A methionine on a helix near the N-terminus of the target, the flagellar basal body rod protein FlgB from a Planctomycetales bacterium, sits among aromatic rings of an 89-residue minibinder. The binder meets it, and the hydrophobic surface beside it, with helices 3 and 4. All structures and effects on binding described here are computed, not measured.

Target: MSVKPAQFDMLREMLNAADLRHQVISQNIANVNTPGYKRQDLEFSDLLAKVLSDTDGNNLGEVQTRVFEVSGMPERADGNSVDIDLEMGQLSKNAMKYQTLAQVLSSNLAMMRSAISGR

Starting binder: MSEKEEDKILDKVEEYIIEALKKGDKEGIKKIKELAEKIPKLSFKSKYKLNNIFFKYYEEAKKKGNKKDMSIILKLFDIIIDIYAKNNQ

Co-folded model of the target and the binder:
């Protein structure tokens, strides 16, 4: 079993989860004009659980069921529940989360480099 | 915020991690969210210390192959990252 710094593995798992959320948001946006489409939404913690437990057989079916239970979303006359302004905001927020994770990684590497130099 | 106050926040977060590993993550998530107003105000040095608390527990869980503990630690740190990200706007 390879030995890797736990901080890189932890942050990579979280970056992978952010990528999965990006795909979900992008699918919602792609379906903004699809009659009857119900927007999908996933808690980031649920995406992390999926990434960590990823074995053969895990799929988006359970995720879609949970999304169908989301309440309070207005529907248009065609039954579509996508709000494009909301989705674009979620896309921006997810991008900021990804950038924040990358920044945490960079800051941690900079602090490690300073400590190693022995000052 | 004073350095003493920041250290108390770090101690609380570590306690919440330890409790979550023993009893499950639900209470820990709630308690960390209650710190949402204070965590963004932490200094850079204190944020670095906070992040490394999570890295320490993740490393310990990974050495044991404890995927349940790894998942709990990731869920708690996800809340921290959300708090950081919302305050970078």
């Amino acid at each position: 079993m390879s030995v890797k710094p736990a901080q890189f593995d932890m942050l990579r798992e979280m970056l992978n989860a952010a990528d999965l959320r990006h795909q979900v948001i992008s699918q919602n946006i792609a379906n903004v004009n699809t009659p009857g489409y119900k927007r999908q939404d996933l808690e980031f913690s649920d995406l992390l659980a999926k990434v960590l437990s990823d074995t053969d057989g895990n799929n988006l079916g359970e995720v879609q069921t949970r999304v169908f239970e989301v309440s309070g979303m207005p529907e248009r006359a065609d039954g579509n529940s996508v709000d494009i302004d909301l989705e674009m905001g979620q896309l921006s927020k997810n991008a900021m989360k990804y950038q924040t994770l990358a920044q945490v990684l960079s800051s941690n590497l900079a602090m490690m480099r300073s400590a190693i130099s022995g000052r | 915020m004073s350095e003493k106050e920041e250290d108390k926040i770090l101690d609380k977060v570590e306690e919440y991690i330890i409790e979550a590993l023993k009893k499950g993550d639900k209470e820990g998530i709630k308690k960390i969210k209650e710190l949402a107003e204070k965590i963004p105000k932490l200094s850079f040095k204190s944020k670095y210390k906070l992040n490394n608390i999570f890295f320490k527990y993740y490393e310990e869980a990974k050495k044991k192959g404890n995927k349940k503990d790894m998942s709990i630690i990731l869920k708690l740190f996800d809340i921290i990252i959300d708090i950081y990200a919302k305050n970078n706007q």

That methionine is Met10, surrounded by the binder's Phe54, Phe55, Tyr58, Leu74 and Phe77. Farther along, binder Asp78 and Asp82 form salt bridges with target Lys97. Each mutant is compared with the parent sequence, the leading design at that point.

## Mutant 1: L74A, A85I

Together, the helix 4 swaps L74A and A85I are expected to help. Leu74 touches target Met10, Met14 and Leu52, while the smaller alanine meets Met10 and Leu48. Ala85 only grazes target Met96 and Thr100, but isoleucine rests against both and against Lys97, plausibly filling a gap. Neither swap is tested alone, and both enter the parent sequence.

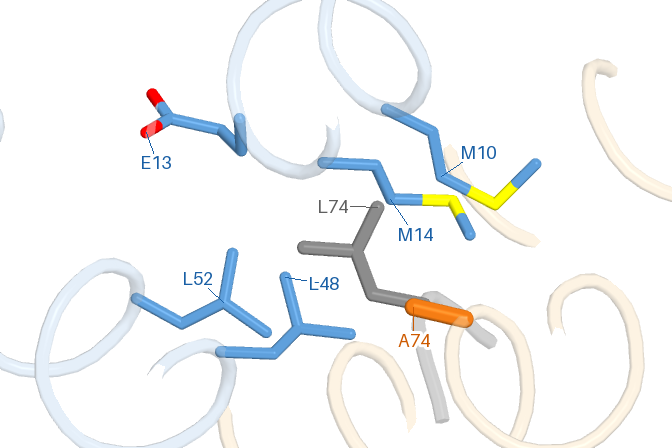
L74A, with the old side chain gray, the new one orange, and target Met10, Met14, Leu48 and Leu52 blue. These views use one predicted model apiece and draw its polar contacts as dashes; the discussion ignores those that don't recur across predictions.

## Mutant 2: M70Y, I85Q

M70Y with I85Q, also on helix 4, is expected to hurt badly. In the parent, Met70 touches target Leu52 and Ile85 covers Met96, Lys97 and Thr100. The mutant cannot be placed reliably, so excess bulk at 70 and polarity at 85 are only possible causes.

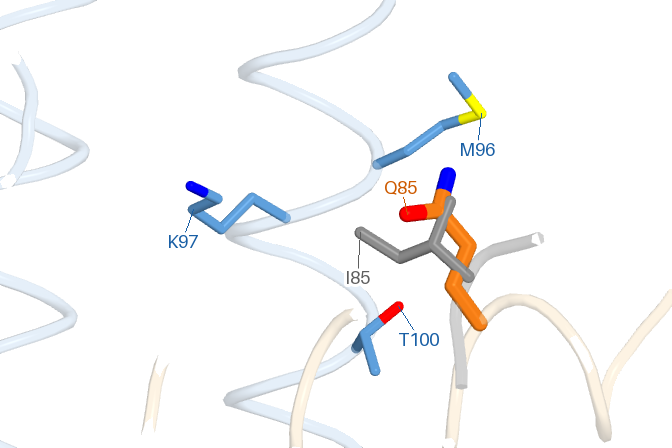
I85Q overlaid on the parent's pose, near target Met96, Lys97 and Thr100.

## Mutant 3: F77M, D78W

Little change is expected from F77M and D78W, and the parent stays. Met77 keeps phenylalanine's contacts with target Met10 and Met14. Trp78 gives up the salt bridge to target Lys97 but lies against it and reaches Ala18, so added packing may offset the lost charge pair.

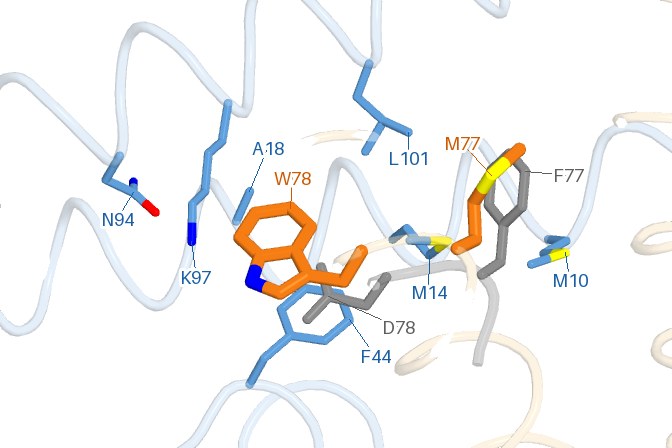
D78W and F77M among target Met10, Met14, Ala18, Phe44 and Lys97.

## Mutant 4: D78L, I85S

Combining D78L and I85S is expected to hurt severely, and no dependable complex emerges. Leucine cannot form a salt bridge with target Lys97, and serine offers Met96 and Thr100 little nonpolar surface. The pair probably weakens this patch from both sides.

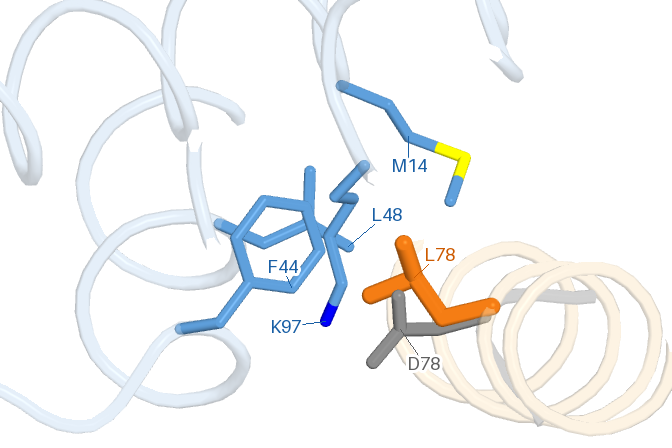
D78L overlaid on the parent's pose, near target Met14, Phe44 and Lys97.

## Mutant 5: Y58L, D78Y

The swaps Y58L and D78Y are expected to hurt greatly. On helix 3, Leu58 keeps target Met10 but trades Asp9 and Leu52 for Ala6 and Gln7. Tyr78 replaces the salt bridge to target Lys97 with a hydrogen bond. Binder Phe44 also loses target Ser107 and Met111, suggesting that helix 3 shifts.

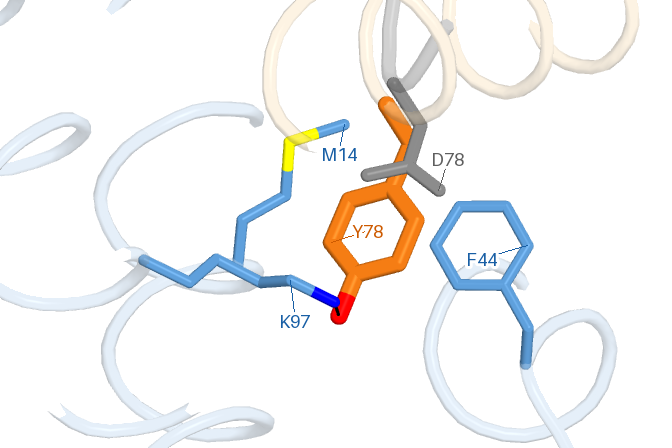
D78Y beside target Met14, Phe44 and Lys97.

## Mutant 6: F55Y, K75I

F55Y plus K75I is expected to make little difference, and neither is kept. On helix 3, Tyr55 retains target Met10 and Leu11, adds Gln7 and Phe8, and hydrogen-bonds to Asn108. Position 75 touches target Ser45 either way. Extra contacts alone do not guarantee a better prediction.

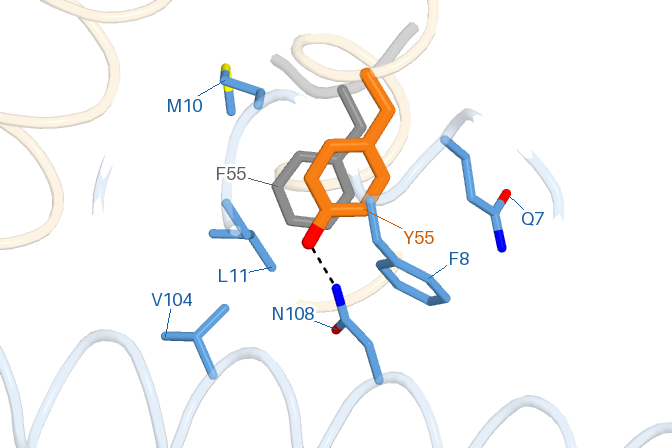
F55Y among target Gln7, Phe8, Met10, Leu11 and Asn108.

## Mutant 7: Y48D, Y58S

On helix 3, Y48D and Y58S are expected to hurt sharply. The parent's Tyr48 lies against target Asn108 and Met111, and its Tyr58 against Asp9, Met10 and Leu52. Short polar side chains probably cannot cover those surfaces, though the mutant's placement is too uncertain to tell.

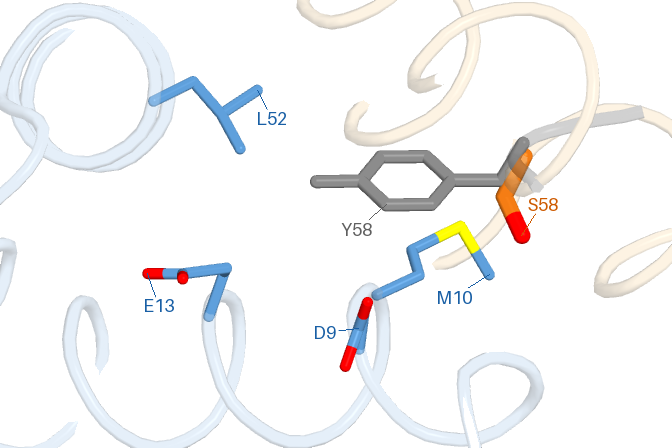
Y58S overlaid on the parent's pose, near target Asp9, Met10 and Leu52.

## Mutant 8: K62Y, Y84M

Pairing K62Y with Y84M is expected to hurt a great deal. Tyr62 merely brushes target Asp9, where lysine makes a salt bridge. Met84 finds no lasting partner, whereas tyrosine meets target Thr100 and Val104. Either loss could be responsible.

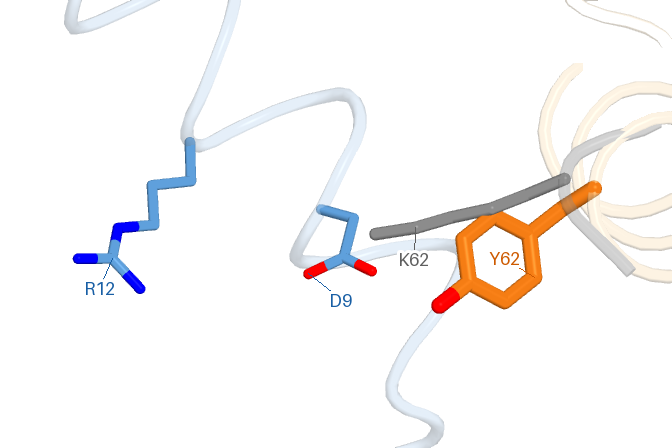
K62Y beside target Asp9 and Arg12.

## Mutant 9: K75N, I81W

The helix 4 mutant carrying K75N and I81W is expected to hurt binding badly, and it has no trustworthy placement. In the parent, Lys75 touches target Ser45 and Ile81 fits against Thr100 and Leu101. Tryptophan may be too large for that space.

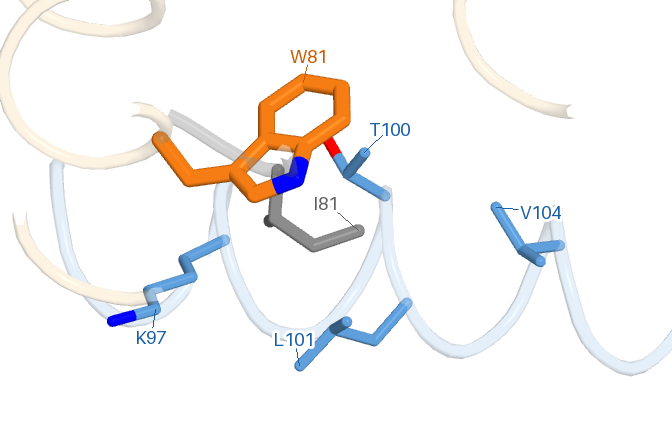
I81W with target Lys97, Thr100, Leu101 and Val104.

## Mutant 10: K62D, F77Y

K62D and F77Y are expected to be roughly neutral, so the parent stands. Asp62 puts a like charge near target Asp9, while Tyr77 keeps target Met10 and Met14 and adds Leu11. These effects may cancel, or the Lys62 salt bridge may matter little.

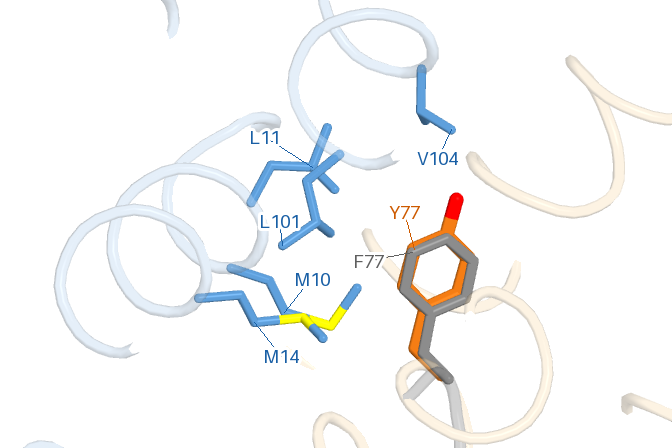
F77Y beside target Met10, Leu11 and Met14.

## Mutant 11: F55T, F77W

Making F55T alongside F77W is expected to hurt severely. Thr55 loses target Leu11 and hardly reaches Met10. Trp77 touches both, as well as Met14, yet a larger ring on helix 4 apparently cannot replace the one removed from helix 3.

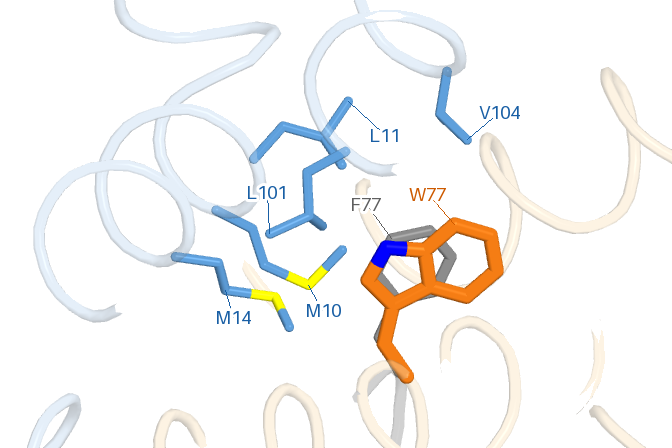
F77W beside target Met10, Leu11 and Met14.

## Mutant 12: F55H, K67L

F55H with K67L is expected to hurt greatly, leaving the binder's position unresolved. Histidine is a more polar partner than phenylalanine for target Met10 and Leu11. On helix 4, leucine cannot reproduce Lys67's hydrogen bond to the backbone of target Ser53. Both swaps may contribute.

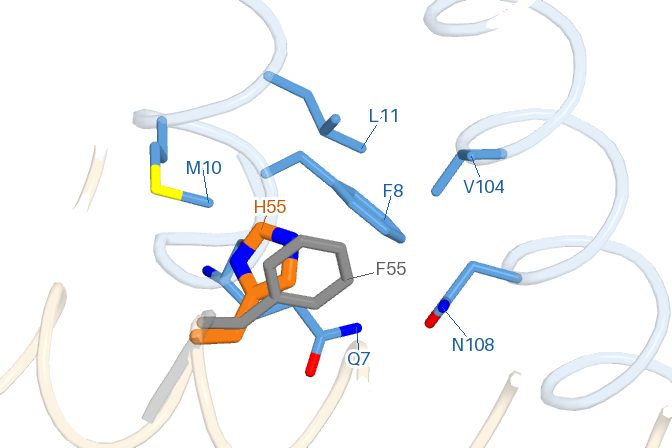
F55H overlaid on the parent's pose, near target Met10, Leu11 and Asn108.

## Mutant 13: D78F, Y84N

Jointly, D78F and Y84N are expected to hurt a lot. Phe78 adds contact with target Leu101 at the cost of the Lys97 salt bridge, and Asn84 lets go of target Thr100 and Val104. Since mutant 3 tolerates a ring at 78, suspicion falls on losing Tyr84, as in mutant 8.

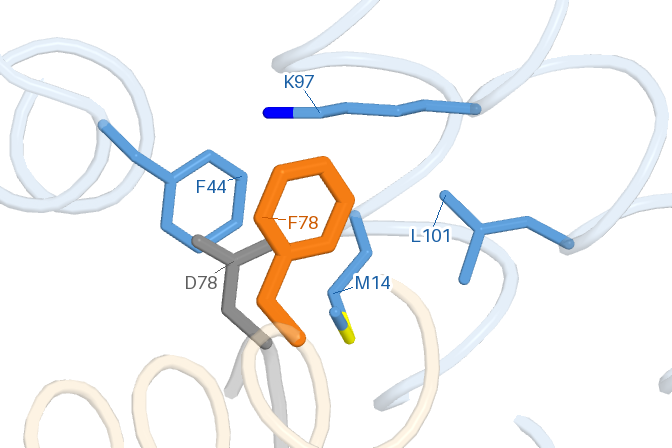
D78F among target Met14, Phe44, Lys97 and Leu101.

## Mutant 14: Y48Q, A74V

Y48Q and A74V are expected to hurt. Gln48 keeps target Met111 but loses Asn108, and nearby binder Phe44 slips off Met111. Val74 gains target Met14, which seems not to compensate, and its extra bulk could itself be a burden.

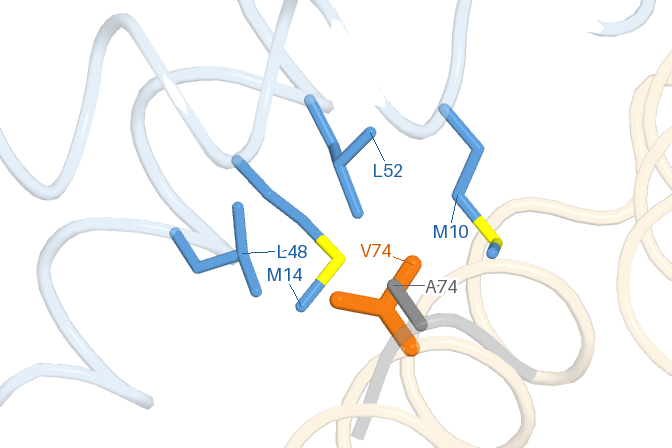
A74V among target Met10, Met14, Leu48 and Leu52.

## Mutant 15: Y58M, D78Y

Introducing Y58M and D78Y is expected to hurt badly. Met58 holds target Met10 and Leu52 but drops Asp9, while Tyr78 reaches target Leu48 and forfeits the Lys97 salt bridge. Mutant 5 also couples Tyr78 with the loss of Tyr58, so the two effects cannot be separated.

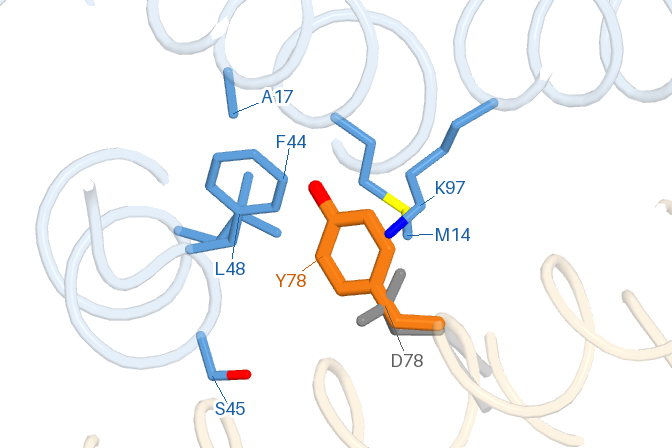
D78Y among target Met14, Phe44, Leu48 and Lys97.

## Mutant 16: N51D, D78E

The pair N51D and D78E is expected to help. On helix 3, Asn51 touches target Val104, whereas Asp51 hydrogen-bonds to Asn108. Glu78 leaves target Met14 but keeps Phe44 and the Lys97 salt bridge, and binder Phe55 gains target Phe8 and Asn108. The new hydrogen bond, the longer acid or both may seat the helices better. Both swaps join the parent sequence.

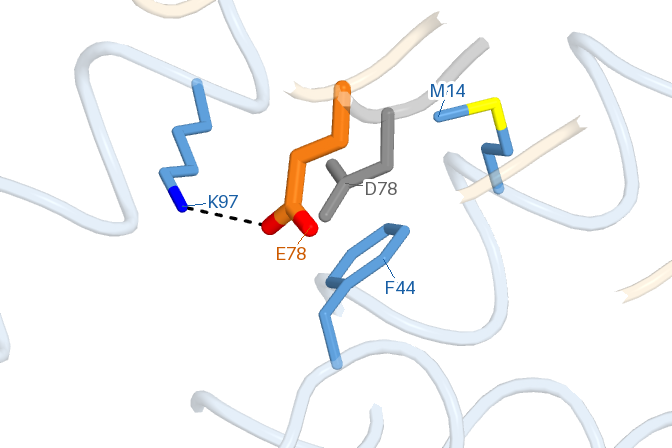
D78E beside target Met14, Phe44 and Lys97.

## Mutant 17: A74L, I81K

In this new parent, A74L and I81K are expected to hurt severely, and no reliable complex results. Ala74, now touching target Met14, reverts to a leucine that the starting binder accommodates. Lys81 is thus the likelier cause, putting a charge where isoleucine meets target Thr100 and Leu101.

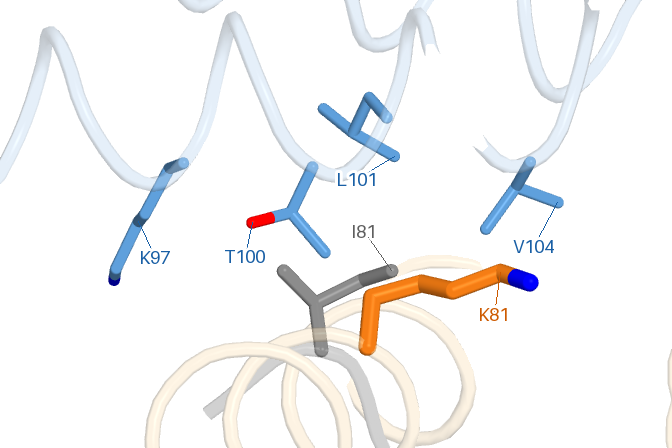
I81K overlaid on the parent's pose, near target Lys97, Thr100 and Leu101.

## The resulting binder

Mutant 16, carrying N51D, L74A, D78E and A85I, is the best overall. It is predicted to bind far better than the starting binder, with a confidently modelled interface.

Final binder: MSEKEEDKILDKVEEYIIEALKKGDKEGIKKIKELAEKIPKLSFKSKYKLDNIFFKYYEEAKKKGNKKDMSIIAKLFEIIIDIYIKNNQ

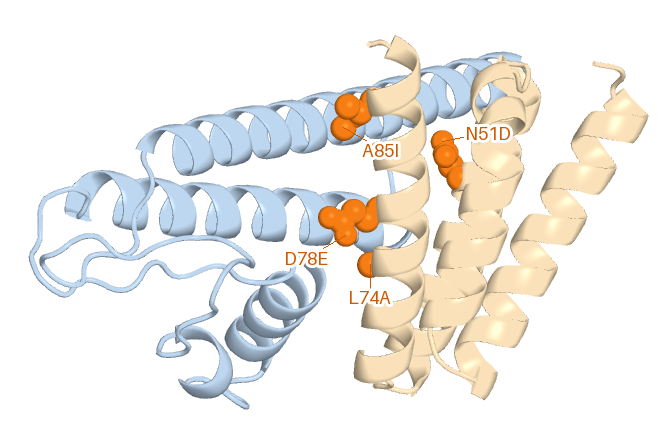
The final complex, with the target pale blue, the binder pale orange and side chains that differ from the start as orange spheres.

Because every mutant carries two swaps, preferences at single positions are inferences. Around target Met10, Leu11 and Met14, the predictions favor phenylalanine or tyrosine at binder position 55, tyrosine at 58 and alanine at 74. Position 77 appears to accept phenylalanine, methionine or tyrosine. Toward target Asn108 and Met111, they favor binder Tyr48 and a hydrogen-bonding aspartate at 51.

Along the target helix from Met96 to Val104, the predictions favor isoleucine at binder positions 81 and 85 and tyrosine at 84. Binder Glu78 and the untested Asp82 pair with target Lys97, and no mutant with an uncharged residue at 78 improves on its parent. The swaps to avoid, on these predictions, replace the large rings at 48, 55, 58 or 84 with smaller or more flexible side chains, put bulk or charge at 81, or make 85 polar.